A binder at this site had to cover a helical surface on which leucines and tyrosines lay among polar and charged side chains. The chemical problem was to shield the nonpolar groups from water while leaving their neighbours either solvated or suitably paired. The target was a restriction endonuclease from Bacteroidales, possibly a single domain of it, and the starting design was a 63-residue helical minibinder.

Target sequence: MYSRLKIEYYKNLLRTMRVSRVNGKNNYAKPILMLSILQGINNGSIIDNRIVLTESLINTYEAFFKEYCQQSITSPIYPFYYLKGDGFYHLVGSYSRKNPSAKYLRENVEYAKLDDDLWQLLQNEEARNEIKETIINYFINPNKE

Starting binder sequence: SSEETLNQIIEAVARGDKEEAIRLLRNADMIKIAKVMAKYYKKAKTPKTKKIAKKLKKVFFSE

Predicted complex (target, then binder):
């Protein structure tokens, strides 16, 4: 089910991720969490369309954040919550607070899920690598190409 | 243009003409139409545009 239309749609949707600014610099926490999810799919630590901030996902996120950013690590709970506004990522659970604490989110958000079509694409290694490269090239290394 | 083509697809979907929407999509530049479609999805904020966007996605990804 690897469709060129479907993958190009999601590449473009991912490019529209809204990034915030922290101390006058762009905060790449959302792209980095997405890269961490892709790594979890690649290495088998994420096997269902049911994404939880496990120790493995958090460790991957922190490693990627250190690798790609010169800022203090943004807690992964914040991109875990705020990706819900970007059109391909959906939170499951009971939550209603603006700017909730990490404790509140752990207690009220059961998991995140991607669009089923995106999840299906990401099961294909070649499609997953295209998505990974899109995120890196657009957000992390825009001048490398 | 791919914007014009997407508008034609939207109009076909809005009138319930799924066959015309599929025909237009099959004749479109897939890379360019996907880009315009992703922009449309991000801008679809009202109940009306969200309903159209859901129908478009169904046409785009139908099996």
């Amino acid at each position: 089910m690897y469709s060129r239309l479907k993958i190009e749609y999601y590449k473009n949707l991912l490019r529209t991720m809204r990034v915030s600014r922290v101390n006058g610099k762009n905060n790449y926490a959302k792209p980095i969490l997405m890269l961490s999810i892709l790594q979890g799919i690649n290495n088998g630590s994420i096997i269902d369309n049911r994404i939880v901030l496990t120790e493995s996902l958090i460790n991957t996120y922190e490693a990627f954040f250190k690798e790609y950013c010169q800022q203090s690590i943004t807690s992964p709970i914040y991109p875990f919550y705020y990706l819900k506004g970007d059109g391909f990522y959906h939170l499951v659970g009971s939550y209603s607070r603006k700017n909730p604490s990490a404790k509140y989110l752990r207690e009220n958000v059961e998991y995140a899920k991607l669009d089923d079509d995106l999840w299906q694409l990401l099961q294909n290694e070649e499609a997953r690598n295209e998505i990974k490269e899109t995120i890196i090239n657009y957000f992390i290394n825009p001048n490398k190409e | 243009s791919s914007e014009e083509t997407l508008n034609q697809i939207i109009e076909a979907v809005a009138r319930g003409d799924k066959e015309e929407a599929i025909r237009l999509l099959r004749n479109a530049d897939m890379i360019k139409i996907a880009k315009v479609m992703a922009k449309y999805y991000k801008k679809a904020k009202t109940p009306k545009t969200k309903k159209i966007a859901k129908k478009l996605k169904k046409v785009f990804f139908s099996e």

The binder's third helix lay along the target from L5 to T16, with further contacts from its second and fourth helices. Each candidate carried substitutions in the binder and was compared with the parent sequence, meaning the best design up to that point. All structures and binding effects were model predictions, and experiments might show otherwise.

## Candidate 1: K57→Y

Binder K57, in the fourth helix, formed a hydrogen bond with target Y10 and a salt bridge with target D115. Replacing it with tyrosine was predicted to impair binding, and the parent sequence was kept. The complex could not be modelled reliably, so poor accommodation of the bulky ring remained only a conjecture.

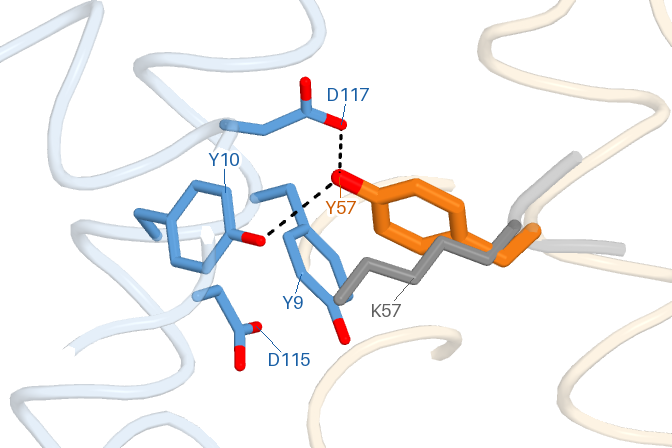
Binder substitution K57→Y, with the old side chain in gray, the new one in orange, and target Y9, Y10, D115 and D117 in blue. In every panel, a dashed line is a polar contact in that particular model; the discussion ignores those that don't recur across predictions.

## Candidate 2: L25→K and F61→Y

Binder L25, in the second helix, rested against target L5, while F61, in the fourth, sat among target K6, Y9, Y10 and D117. The predicted effect of introducing lysine and tyrosine was negative, and neither was retained. No dependable binding geometry emerged. Both substitutions added polarity at packing positions, and either could have made burial more costly.

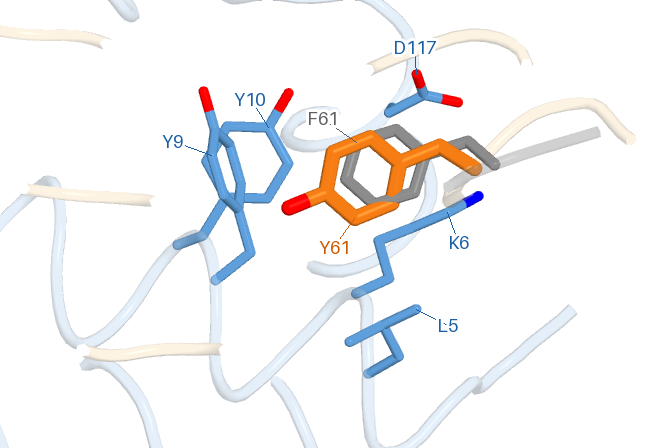
F61→Y laid onto the pose of the parent sequence, with target L5, K6, Y9, Y10 and D117.

## Candidate 3: K57→R and F61→S

Arginine replaced the lysine that bonded to target Y10 and D115, and serine replaced the ring that touched target K6, Y9, Y10 and D117. The pair was predicted to impair binding and was discarded. The binder's placement became uncertain. Since arginine preserved the positive charge, loss of the aromatic surface seemed the likelier cause, although the two changes were not separated.

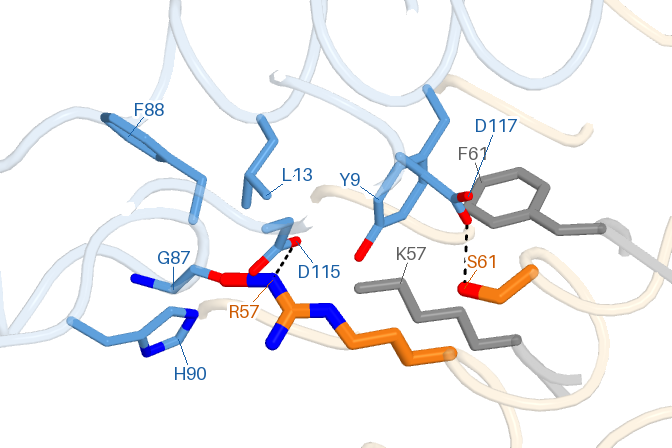
K57→R and F61→S, with target residues including Y9, L13, D115 and D117.

## Candidate 4: A34→L and F60→Y

Binder A34, in the third helix, lay against target E8 and Y9, and F60, in the fourth, touched target L5. Enlarging them to leucine and tyrosine had a negative predicted effect, so the starting design stood. No trustworthy arrangement of the chains was found. Leucine may have crowded the helices, or the added hydroxyl may have suited a nonpolar contact poorly.

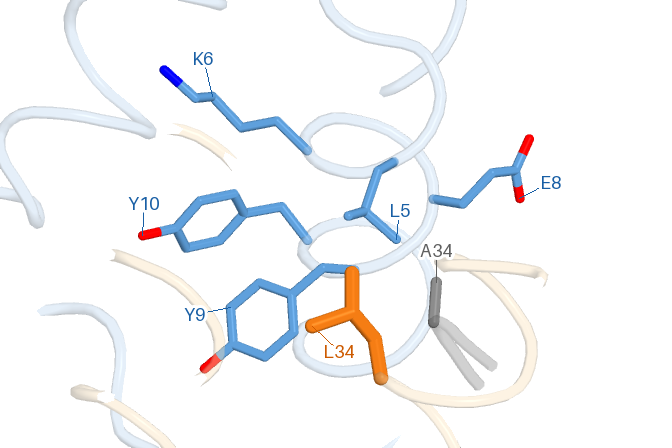
A34→L superimposed on the pose of the parent sequence, with target L5, K6, E8, Y9 and Y10.

## Candidate 5: R26→D and K35→A

Binder R26, in the second helix, had no persistent target contact, whereas K35, in the third, leaned on target N12. Changing them to aspartate and alanine was predicted to improve binding, and this candidate became the parent sequence.

D26 formed a hydrogen bond with target Y2, while A35 only grazed N12. Binder L25 also reached Y2, and F61 gained target L5 but lost Y10. A carboxylate is a good acceptor for a tyrosine hydroxyl, which offered one explanation, but removing the lysine may also have contributed.

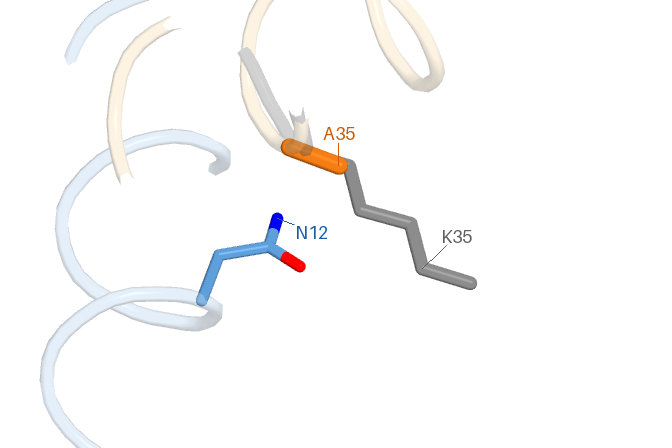
K35→A beside target N12.

## Candidate 6: Y41→K and E63→Q

In the parent sequence, Y41 of the third helix contacted target Y9 and G87, and the terminal E63 brushed target M1. The predicted effect of lysine and glutamine at these positions was positive, and both were carried forward.

K41 lay against target L13 and G87, while Q63 made marginal contact with target L5. Binder F61 recovered target Y10, although L25 lost Y2 and L5. The flexible hydrocarbon stem of lysine may have fitted this spot better than a rigid ring, but its contribution could not be distinguished from removal of the glutamate charge.

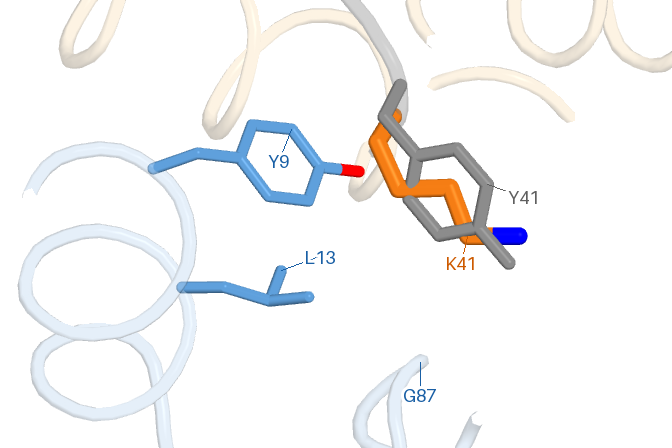
Y41→K with target Y9, L13 and G87.

## Candidate 7: F61→L

Leucine was the sole substitution, replacing the phenylalanine that met target K6, Y9, Y10 and D117. It was predicted to impair binding severely, and phenylalanine stayed. L61 retained only the contact with K6. Hydrophobicity alone therefore appeared insufficient: a broad, flat ring was probably needed to span this patch and reach the target's tyrosines.

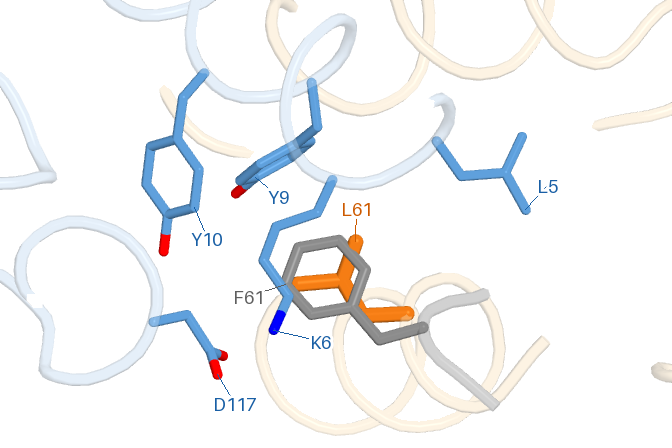
F61→L among target L5, K6, Y9, Y10 and D117.

## Candidate 8: K42→H

Binder K42, in the third helix, hydrogen-bonded to the side chain and backbone of target T16 and formed a salt bridge with D86, close to the target's positively charged R18. Histidine left predicted binding essentially unchanged and was not adopted. H42 kept packing and a hydrogen bond with T16 but lost the salt bridge. Reduced repulsion from R18 may have offset that loss.

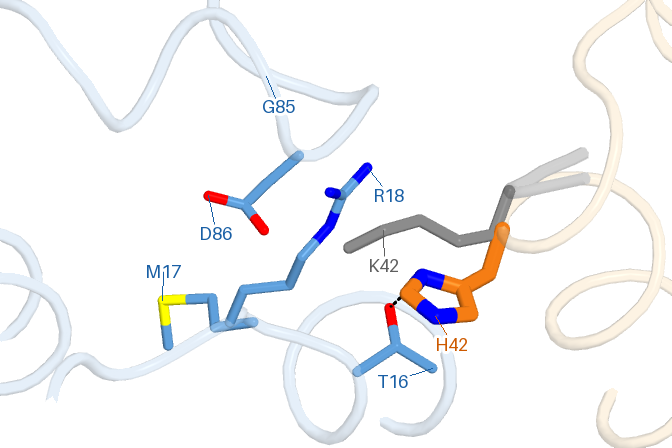
K42→H with target T16, M17, R18, G85 and D86.

## Candidate 9: M30→F and K42→Y

Aromatic residues replaced third-helix M30, which touched target L5, and K42, which engaged target T16 and D86. The predicted effect was strongly negative, leaving the parent sequence in place.

F30 contacted target M1 instead of L5. Y42 lay against target T16 and R18 without the former hydrogen bonds or salt bridge, although binder K41 gained a hydrogen bond to the backbone of target G87. The displaced packing, the lost polar contacts, or both could have been responsible.

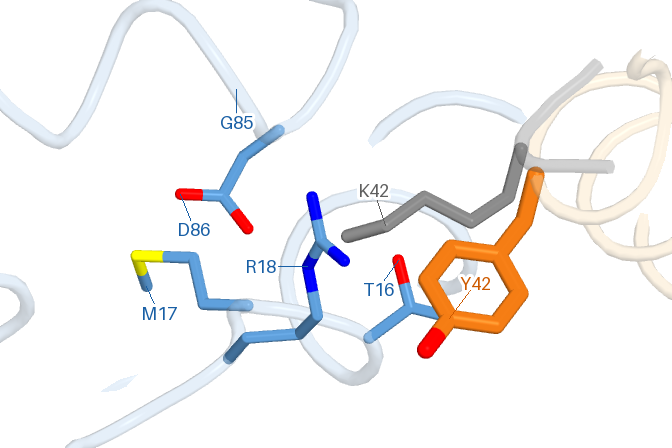
K42→Y with target T16, M17, R18, G85 and D86.

## Candidate 10: A35→D and K57→A

Binder A35 scarcely reached target N12, while K57 rested on target Y9 and bonded to Y10 and D115. Together, aspartate and alanine were predicted to impair binding greatly, and both were dropped.

D35 remained at the fringe of N12, A57 hardly touched target D117, and binder K41 took over the salt bridge to D115. The lost lysine contacts may have mattered, or the new carboxylate may have been unfavorable beside the target helix bearing E8.

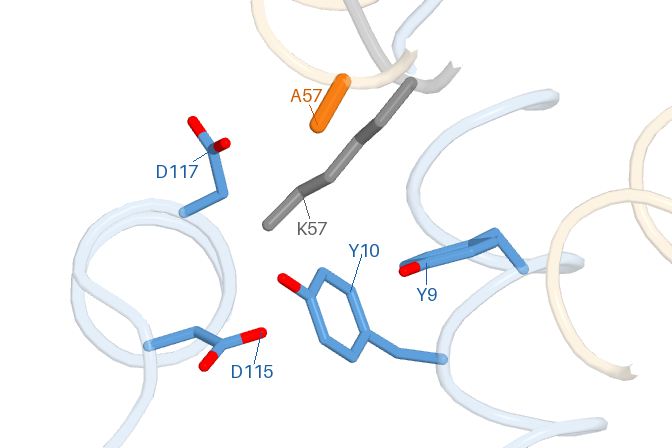
K57→A with target Y9, Y10, D115 and D117.

## Candidate 11: M37→F and F60→N

Binder M37, in the third helix, contacted target Y9, and F60 covered target L5. Substituting phenylalanine and asparagine had a large negative predicted effect, so the parent sequence was retained. The modelled complex was too uncertain for contacts to be assigned. Crowding against Y9 and loss of nonpolar cover over L5 were both plausible causes.

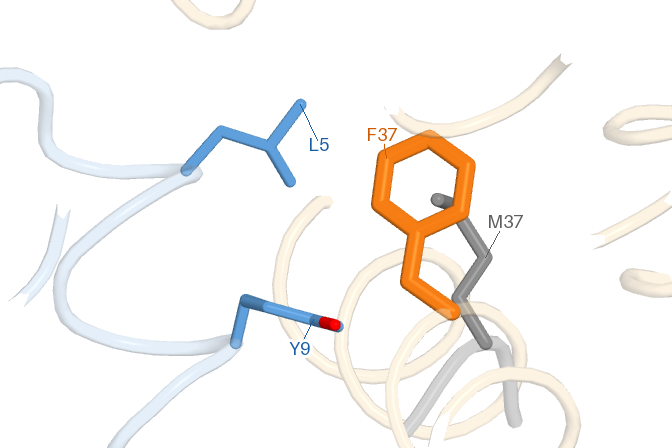
M37→F with target L5 and Y9.

## Candidate 12: M30→H

Histidine alone replaced the methionine lying against target L5. This substitution was predicted to improve binding and entered the parent sequence. H30 kept the L5 contact and binder L25 regained its own, while K57 no longer rested on target Y9. The compact, polar ring may have covered L5 while tolerating partial exposure to water and leaving room for L25.

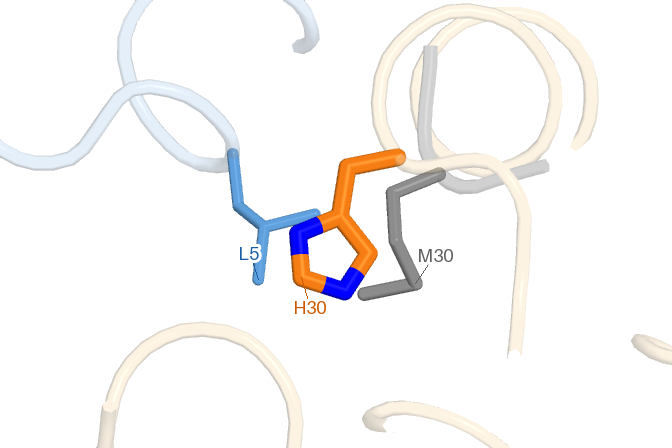
M30→H beside target L5.

## Candidate 13: A14→G and T49→S

Neither A14, in the binder's first helix, nor T49, in its fourth, touched the target consistently. The predicted effect of trimming them to glycine and serine was neutral, and the parent sequence stood. The new residues also lacked lasting contacts, which probably explained why removing a methyl group from each mattered little.

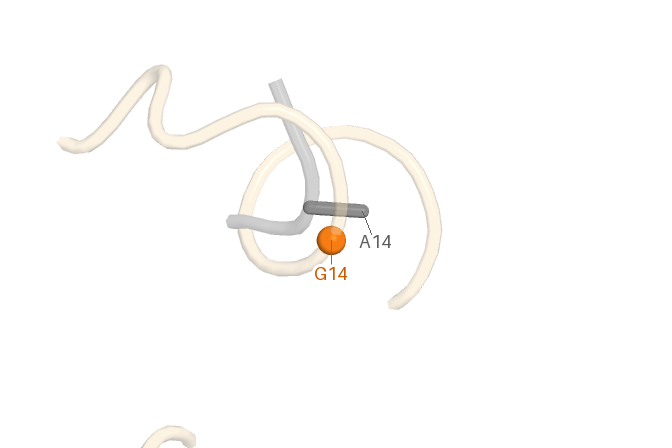
A14→G, with no target residue near enough to be drawn.

## Candidate 14: K42→T and F61→Y

Threonine replaced the lysine paired with target T16 and D86, and tyrosine replaced the ring contacting target K6, Y9, Y10 and D117. The combination was predicted to impair binding sharply and was set aside.

T42 touched T16 without hydrogen bonds or a salt bridge, and Y61 kept K6 and D117 but lost both tyrosines. This resembled the loss with F61→L and suggested that the hydroxyl disturbed the ring's seating, although threonine could have shared responsibility.

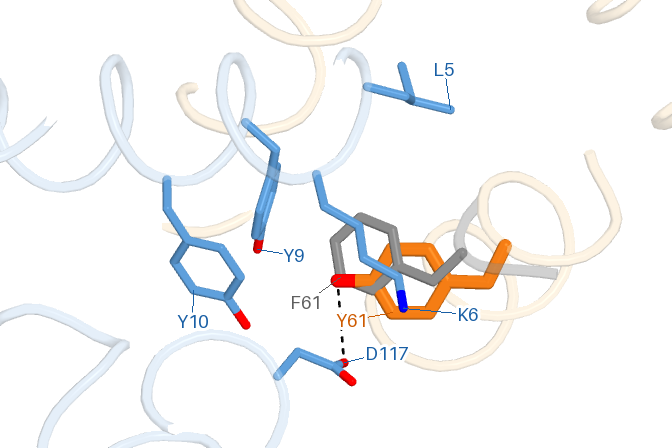
F61→Y among target L5, K6, Y9, Y10 and D117.

## Candidate 15: K57→P and V59→I

In the fourth helix, proline replaced K57, still bonded to target Y10 and D115, and isoleucine replaced V59, which had no regular target contact. The predicted effect was positive, and both substitutions were kept.

P57 only skimmed target Y9, I59 stayed off the interface, and binder F61 lost target Y10. Elsewhere, binder L25 and H30 gained packing against target Y2, and the hydrogen bond from D26 to Y2, which had lapsed, returned. Proline restricts the backbone and isoleucine adds bulk, so either might have adjusted how the helices sat. The local contacts did not explain the gain, but the K57 salt bridge was evidently dispensable in this setting.

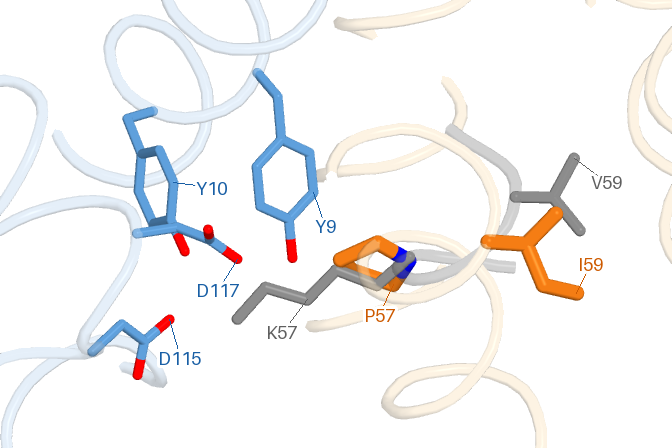
K57→P and V59→I with target Y9, Y10, D115 and D117.

## Candidate 16: A14→G

Glycine was introduced on its own at binder A14, which still had no sustained target contact. Predicted binding was about the same, and alanine was retained. G14 likewise stayed clear of the target, yet binder L25, D26 and H30 all lost contact with target Y2. This suggested that the Y2 contacts were easily broken and contributed little by themselves.

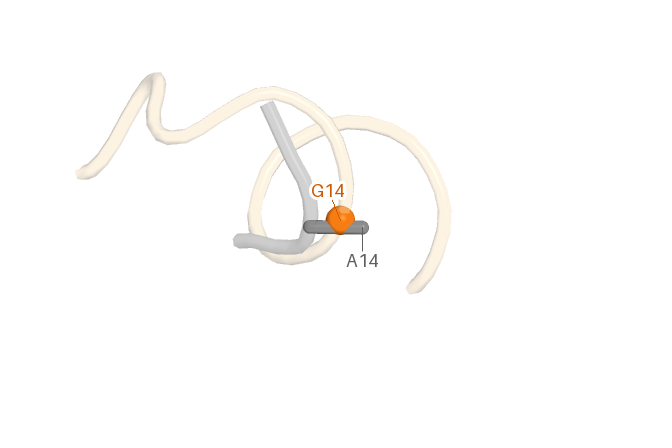
A14→G in the binder, with no target residue within drawing range.

## The final design and the preferences of the site

Candidate 15 was the best design overall, with a large positive predicted effect on binding relative to the start. It carried R26→D, M30→H, K35→A, Y41→K, K57→P, V59→I and E63→Q, and its interface was modelled with confidence.

Final binder sequence: SSEETLNQIIEAVARGDKEEAIRLLDNADHIKIAAVMAKYKKKAKTPKTKKIAKKLPKIFFSQ

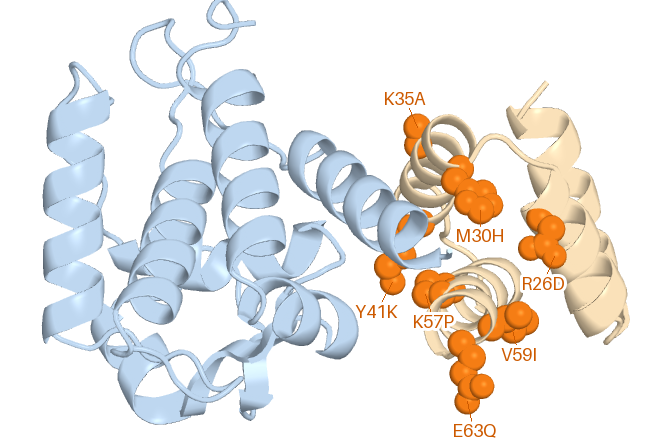
The final complex, with the target in pale blue, the binder in pale orange, and side chains differing from the start as orange spheres.

The predictions favored a largely nonpolar centre over target L5, Y9 and L13. The clearest preference was for phenylalanine at binder position 61, which finally contacted target L5, K6, Y9 and D117. Small A34 and A38, flexible M37, and hydrophobic L25 and F60 completed this surface, although A38 was never varied and the others were changed only in pairs.

Around this centre, the predictions favored more polar binder residues: histidine at 30 against target Y2 and L5, and lysine or histidine at 42 to hydrogen-bond with target T16. Aspartate at 26, alanine at 35, lysine at 41 and proline at 57 were supported only as members of paired substitutions.

The predictions argued directly against leucine at binder position 61 and tyrosine at 57. Less certainly, they disfavored added bulk at 34 or 37, added polarity at 25, 60 or 61, phenylalanine at 30, aspartate at 35, and residues at 42 that gave up hydrogen bonding to target T16.